Client: The target is a glycosyltransferase family 2 protein from Heyndrickxia coagulans: MKVSVILPVYNVANYLDDCMESLARQTLPAYEIIAVDDGSKDGSRKVLKKWAARLPQLKVIRQKHSGAPGGPRNKGLALATGDYIHFLDPDDYIDHGFYGSSFACIRKHDPRYRRDE

The starting minibinder is: MNPEKQKVYEEAKRVLDERGIDGEDNIKQIAKLFGRDPDEDVYFVNYRDNDGRLQTLVIRARDGKLLH

Predicted structure:
């Protein structure tokens, strides 16, 4: 089971390390992390570059500031190739087992999932 | 909280109560994950069990079925 995380980034440098650390600690890593930098003017881009060196599944996409709240989310959605989409805000974080225990259970106990692999 | 997510929260509390876990104190996160087909959308309900371990309930969005 593949999860595409879409991370809309705009002027969130102070929050990104906690968010990215929570993604790095997952027992089942996200299949891809698409961080869409919506024209940040703070250190957000530098923080994303730091994490891209650590997380091979992190893809950083830069764009002009859209002015529309959904712009970076829609951009990330168009690029996502996983089985499930998780929209994660950069000022939030997830527990380390968030993906792993859930998808392992789905595979073991859902006949539909076993058939559709 | 929207009505669909509220129903999932109430179902999760009920399931955890049957397991001896107070959902109001121990449910940590609820997130919707969107499948390729809307019929595959799920909610992940992250909670802390009585051993202090982080666990997840998986609830199917279309009918509220507990998948785990």
């Amino acid at each position: 089971m593949k999860v595409s995380v879409i991370l809309p980034v705009y002027n969130v440098a102070n929050y990104l390390d906690d968010c990215m650390e929570s993604l790095a600690r997952q027992t089942l890593p996200a299949y891809e992390i698409i961080a869409v930098d919506d024209g940040s003017k703070d250190g957000s881009r530098k923080v994303l570059k730091k994490w891209a060196a650590r997380l091979p599944q992190l893809k950083v996409i830069r764009q002009k500031h859209s002015g529309a709240p959904g712009g970076p989310r829609n951009k990330g959605l168009a690029l996502a190739t996983g089985d499930y989409i998780h929209f994660l805000d950069p000022d939030d974080y997830i527990d380390h087992g968030f993906y792993g225990s859930s998808f392992a259970c789905i595979r073991k106990h859902d006949p539909r999932y076993r058939r559709d692999e | 909280m929207n009505p669909e997510k509220q129903k999932v929260y109430e179902e999760a509390k009920r399931v955890l109560d049957e397991r001896g876990i107070d959902g109001e104190d121990n449910i940590k996160q609820i997130a919707k994950l969107f499948g390729r087909d809307p019929d595959e959308d799920v909610y992940f309900v992250n909670y802390r069990d009585n051993d202090g371990r982080l666990q997840t309930l998986v609830i199917r969005a279309r009918d509220g079925k507990l998948l785990h």

Consultant: Every structure and binding outcome here is a prediction, with no experimental measurement behind it.

Client: The first design makes two swaps in the binder, L33N and L54R. Leu33 rests against target Val3, Tyr84 and His86, and Leu54 against target Asp95 and His96. What happens?

Consultant: The calculation disfavors the pair, so the start remains the reference, the design to beat. No reliable pose emerges. Polar asparagine may suit leucine's largely nonpolar site poorly, but either swap could be responsible.

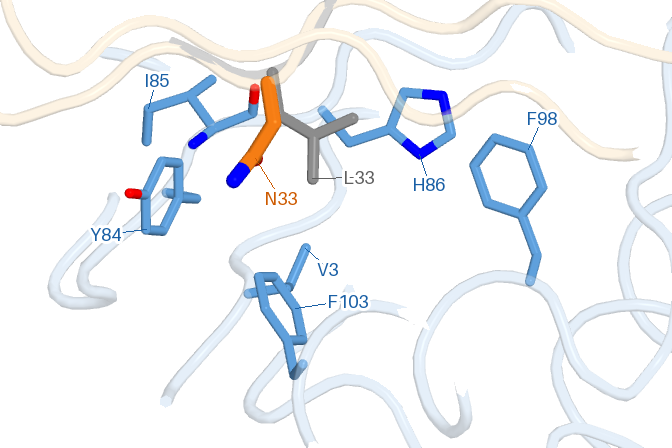
L33N overlaid on the earlier pose, with the old side chain gray, the new one orange, and target Val3, Tyr84, His86 and their neighbors blue. Dashes in these pictures mark polar contacts in a single prediction; only those that persist from model to model count as bonds in the text.

Client: What about F34Y? Binder Phe34 forms a backbone hydrogen bond with target Ile85 and leans on target Phe87.

Consultant: Predicted binding is about the same, so the reference stands. Tyrosine keeps both contacts, and binder Leu33 gains target Phe103. The hydroxyl apparently adds little.

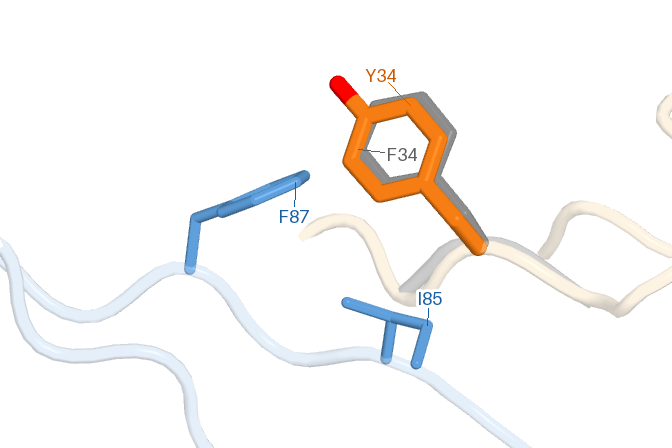
F34Y beside target Ile85 and Phe87.

Client: And A31L with L54F? Ala31 touches target Phe98, while Leu54 meets target Asp95 and His96.

Consultant: This is expected to be a weaker binder, and its placement is uncertain. One or both larger side chains may crowd the interface.

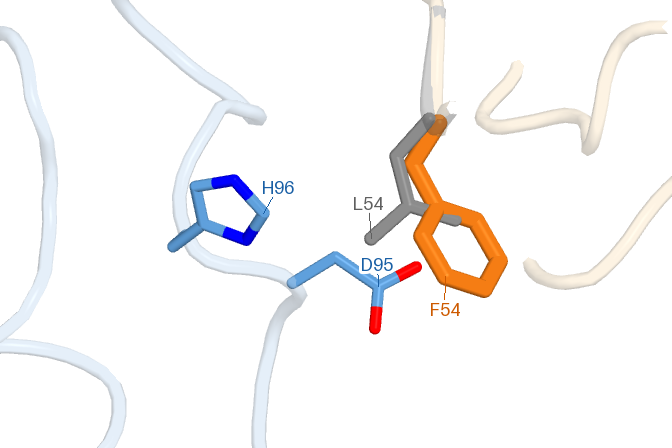
L54F overlaid on the earlier pose, near target Asp95 and His96.

Client: Suppose that same alanine, on the binder's first strand against target Phe98, takes the swap A31H.

Consultant: The calculation favors it, and it becomes the reference. His31 keeps the Phe98 contact while touching and hydrogen-bonding to target His86, so a ring with polar atoms seems to suit both neighbors. Binder Arg36 trades hydrogen bonds to the target backbone for a salt bridge with target Asp83, and binder Glu40 pairs with target Arg112.

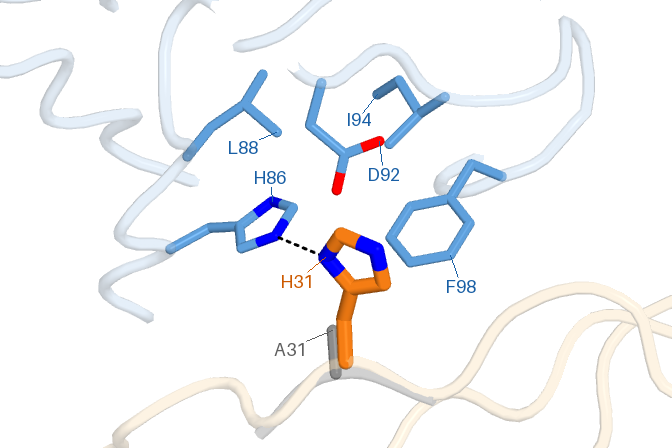
A31H among target His86, Ile94 and Phe98.

Client: How does K32G fare? Lys32 only grazes target Ile85 and His86.

Consultant: It is strongly disfavored by the calculation, with no dependable pose. Such slight contacts don't explain that, but flexible glycine may destabilize the strand that pairs with the target.

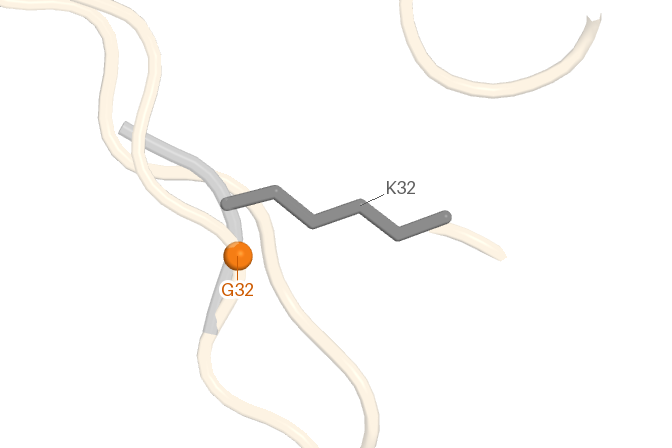
K32G, with no target residue close enough to draw.

Client: Next come Q29E and V58R. Gln29 hydrogen-bonds to the backbone of target Tyr93, and Val58, on the third strand, meets target Ser102 and Ile106.

Consultant: Much weaker binding is expected, and the complex cannot be placed reliably. Both swaps add charge, which may be costly where the interface excludes water.

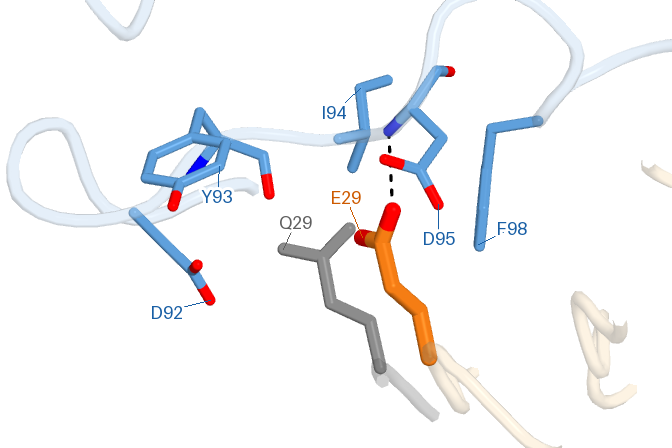
Q29E near target Asp92, Tyr93 and Asp95.

Client: What of L33N with L67E? Leu33 now contacts target Tyr84, His86 and Phe103, while Leu67 brushes target Cys105 and His109.

Consultant: The calculation heavily disfavors this design and settles on no clear pose. Losing nonpolar contact at position 33 would fit both L33N designs, although neither isolates the swap.

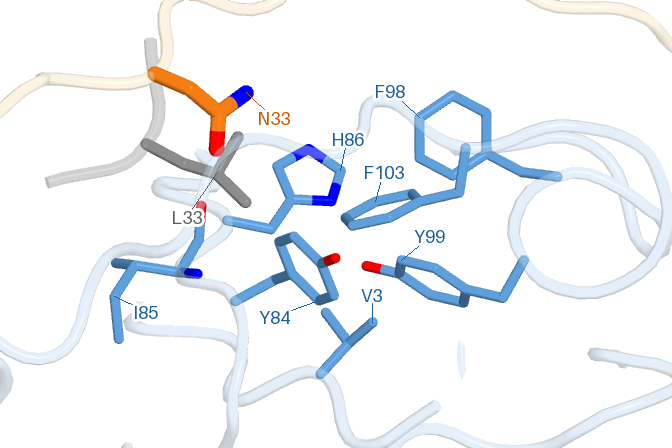
L33N among target Tyr84, His86 and Phe103.

Client: And N46Y? Asn46, on the binder's second strand, lies against target Phe98.

Consultant: That gives a weaker predicted binder with no trustworthy pose. Tyrosine may be too large here, even beside an aromatic neighbor.

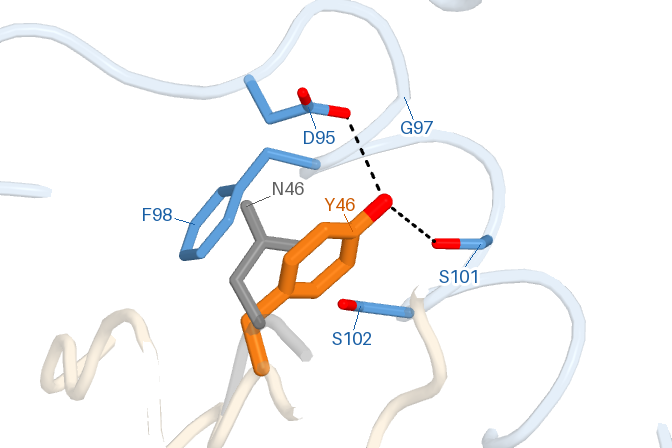
N46Y near target Asp95, Phe98 and Ser102.

Client: Consider F34L with N46Q. Phe34 engages target Ile85 and Phe87, and Asn46 touches target Phe98.

Consultant: The prediction hardly moves, and neither swap is kept. Leu34 retains the backbone bond and rests on Ile85 instead of Phe87, while Gln46 still reaches Phe98. At position 34, backbone pairing may matter more than the ring.

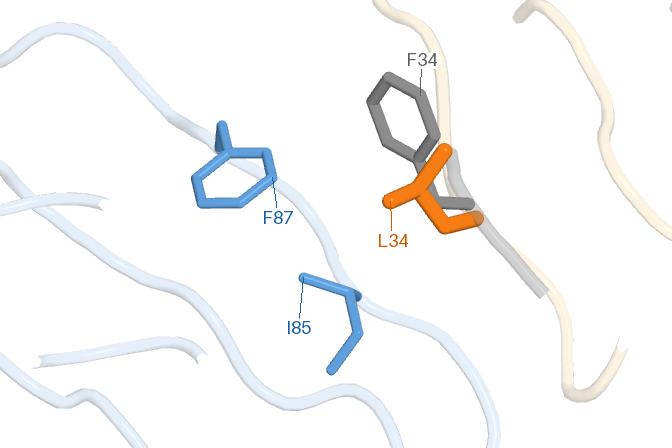
F34L beside target Ile85 and Phe87.

Client: How about D39Y with V42F? Asp39, in a binder loop, has no steady partner, and Val42 just skims target Tyr84 and Ile106.

Consultant: This is expected to be a much stronger binder, and both swaps enter the reference. Phe42 sits against Tyr84 and Ile106, plausibly filling space that valine leaves open, while Tyr39 has no steady contact. Binder Lys28 also gains a salt bridge to target Asp92 and contacts with target Tyr93. Neither swap can be credited alone.

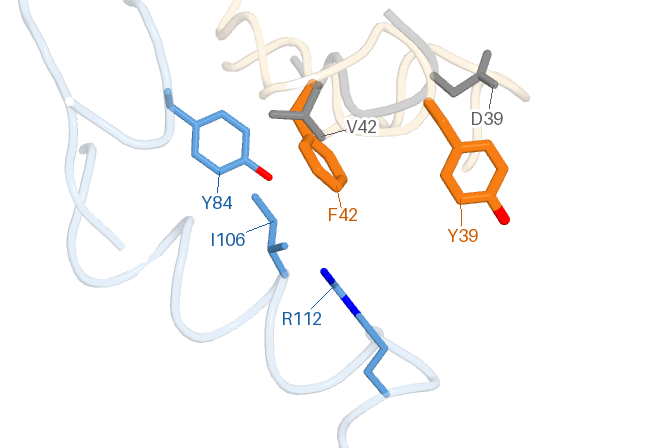
V42F and D39Y with target Tyr84, Ile106 and Arg112.

Client: What does F44Y do? Binder Phe44 nestles among the target's helical residues Phe98, Ser102, Phe103 and Ile106.

Consultant: The calculation sharply disfavors it. Tyr44 loses Phe103, and binder Gln29 replaces Lys28 at target Asp92 and Tyr93. The likely cost is burying a hydroxyl in a mostly nonpolar patch.

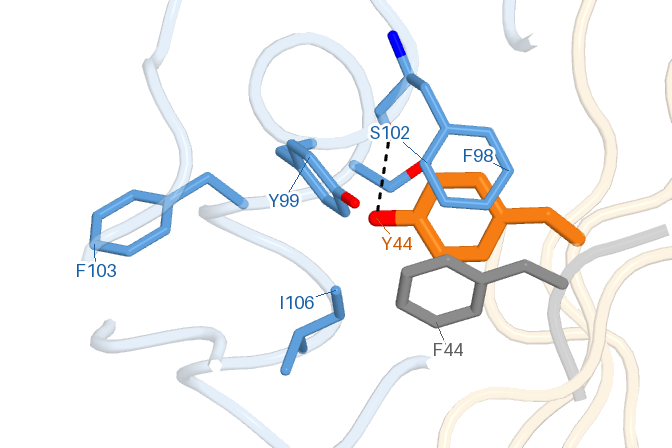
F44Y among target Phe98, Ser102, Phe103 and Ile106.

Client: And H68F, where the binder's terminal histidine touches target Cys105?

Consultant: Expected binding stays level, so histidine remains. Phe68 makes only glancing contact with Cys105, suggesting little to gain there. Binder Arg36 exchanges its salt bridge for hydrogen bonds to the target backbone.

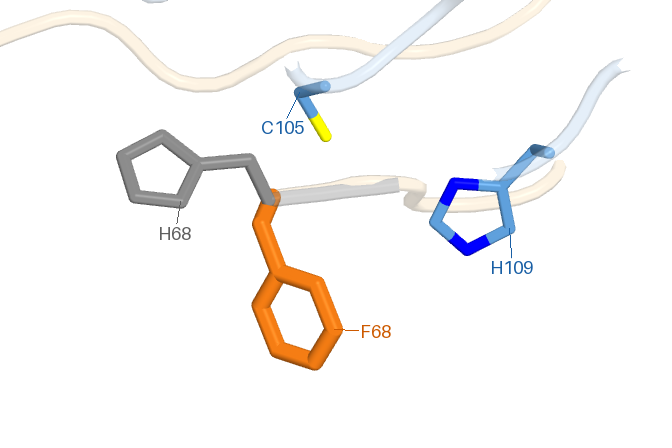
H68F near target Cys105 and His109.

Client: Take H31I with G35M. His31 hydrogen-bonds to target His86 and touches target Phe98, while Gly35 scarcely reaches target Asp83 and Tyr84.

Consultant: A far weaker binder is predicted. Ile31 contacts target His86, Ile94 and Phe98, and Met35 reaches target Tyr84 and Arg112, but the pose shifts and binder Lys28 disengages. The added nonpolar contact may not repay the lost histidine hydrogen bond, or methionine may displace the strand.

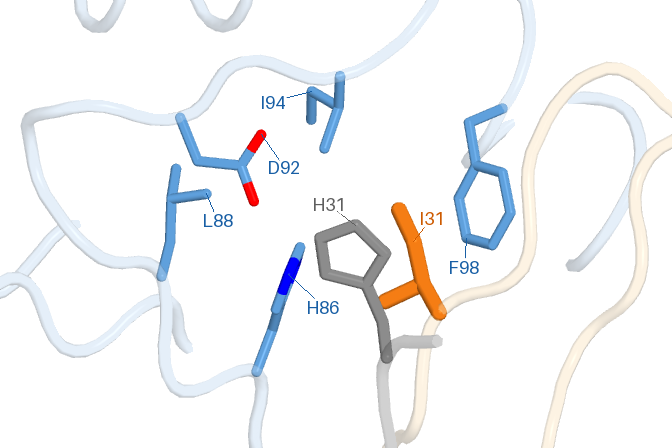
H31I among target His86, Ile94 and Phe98.

Client: What about Q55N with V58S? Gln55 lightly touches target Asp95, and Val58 rests on target Ser102 and Ile106.

Consultant: The pair is strongly disfavored by the calculation, leaving the pose unresolved. As with V58R, losing nonpolar contact with Ile106 is a plausible cause, but both designs carry a second swap.

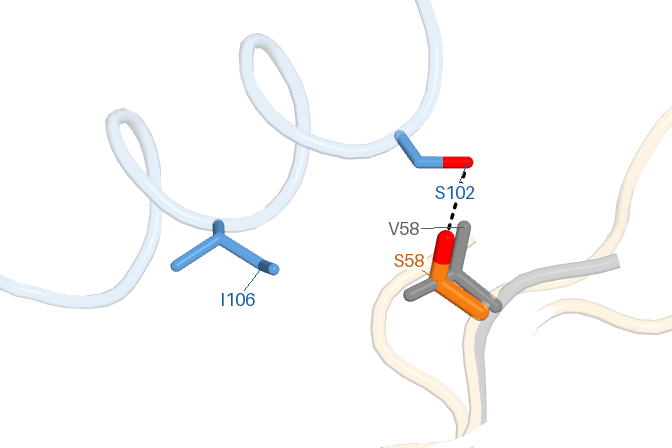
V58S beside target Ser102 and Ile106.

Client: And K28V with R36I? Lys28 forms a salt bridge with target Asp92 and engages target Tyr93, while Arg36 pairs with target Asp83.

Consultant: The calculation finds little difference, and the reference holds. Val28 has no steady partner, but Ile36 bonds backbone to backbone with Asp83 and touches target Ile85, while binder Gln29 hydrogen-bonds to Asp92. The salt bridges appear replaceable, perhaps because these contacts compensate.

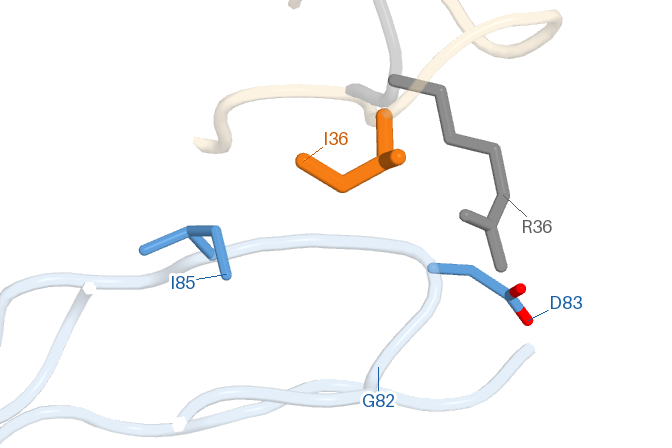
R36I near target Gly82, Asp83 and Ile85.

Client: How does L67F do? Binder Leu67 now lies against target Ile106 and His109.

Consultant: Binding is expected to weaken. Phe67 keeps both partners, so the local contacts don't explain it. Binder Lys28 again gives way to Gln29, hinting that the larger ring disturbs the fit elsewhere.

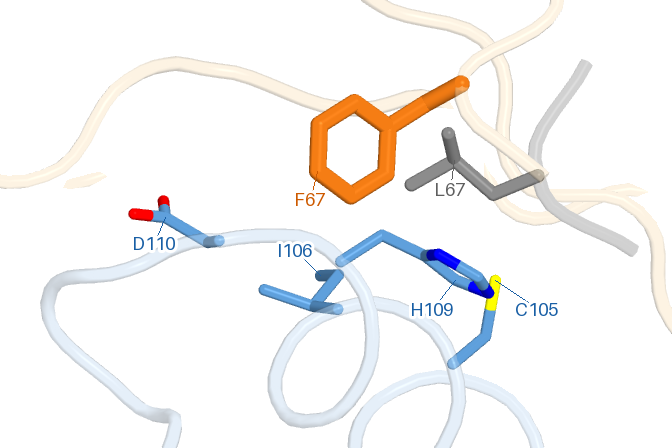
L67F beside target Ile106 and His109.

Client: Then Q29Y with F42L? Gln29 touches target Asp92, and Phe42 meets target Tyr84 and Ile106.

Consultant: The calculation disfavors this by a wide margin. Tyr29 only grazes target Tyr93, binder Lys28 loses its contacts, and Leu42 keeps both partners. Leucine may fill the space less well, or tyrosine may disrupt its neighbor.

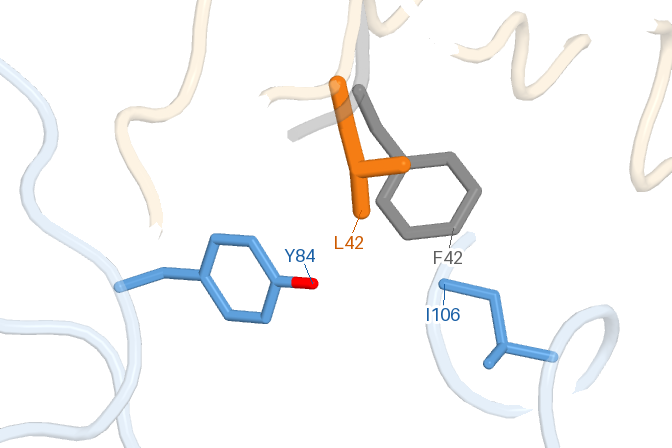
F42L beside target Tyr84 and Ile106.

Client: What about N46Q alone? Asn46 now hydrogen-bonds to target Asp95 besides touching target Phe98.

Consultant: Predicted binding is essentially unchanged, so asparagine stays. Gln46 preserves both interactions and adds target Ile94, which binder Leu54 loses. Either amide seems to fit.

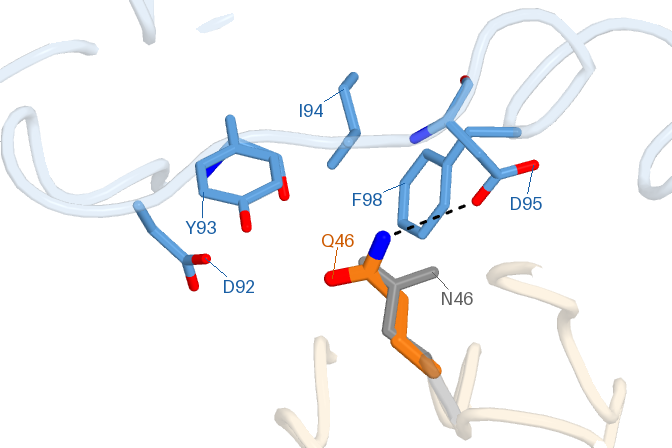
N46Q near target Ile94, Asp95 and Phe98.

Client: And D37E? Asp37 sits in a binder loop without lasting target contact.

Consultant: It is expected to be a stronger binder and becomes the reference. Glu37 has no steady partner either, so any effect is probably indirect, through the loop's shape. Binder Arg36 trades its salt bridge for hydrogen bonds to the backbones of target Ala80 and Asp83, and binder Tyr39 gains target Met1.

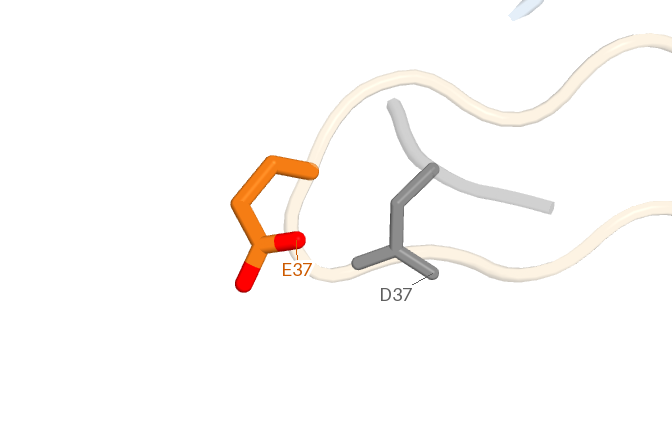
D37E with the old binder overlaid on the new pose and no target residue close enough to draw.

Client: Which design is best overall?

Consultant: The one carrying A31H, D37E, D39Y and V42F. It has a confidently modelled interface and is expected to bind much more strongly than the start: MNPEKQKVYEEAKRVLDERGIDGEDNIKQIHKLFGREPYEDFYFVNYRDNDGRLQTLVIRARDGKLLH

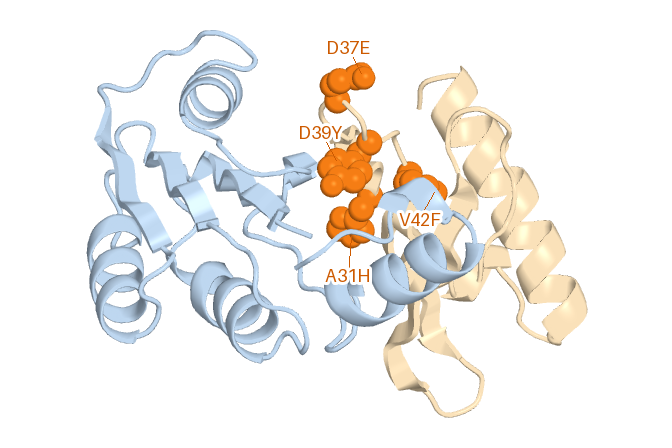
The final complex, with the target pale blue, the binder pale orange and side chains that differ from the start as orange spheres.

Client: So what does this target want from a binder?

Consultant: The predictions favor backbone pairing with target Ile85 and Asp83 through binder positions 34 and 36, where some side-chain variation is tolerated. Nearby, they favor histidine at 31, hydrogen-bonding to target His86, and nonpolar leucine at 33.

They also favor a nonpolar face over target Tyr84, Phe98, Phe103 and Ile106, supplied by binder Phe42, Phe44, Val58 and Leu67, with an amide at 46 beside target Asp95. In the binder's loop, Glu37 seems to help indirectly, while Tyr39 ends up against target Met1, Asp83, Tyr84 and Tyr113. The evidence for positions 33, 39, 42 and 58 comes only from paired swaps.

The calculation argues against glycine at 32, a ring hydroxyl at 44, tyrosine at 46 and phenylalanine at 67. Less certainly, it disfavors aliphatic replacements at 31 and polar or charged side chains at 33 and 58.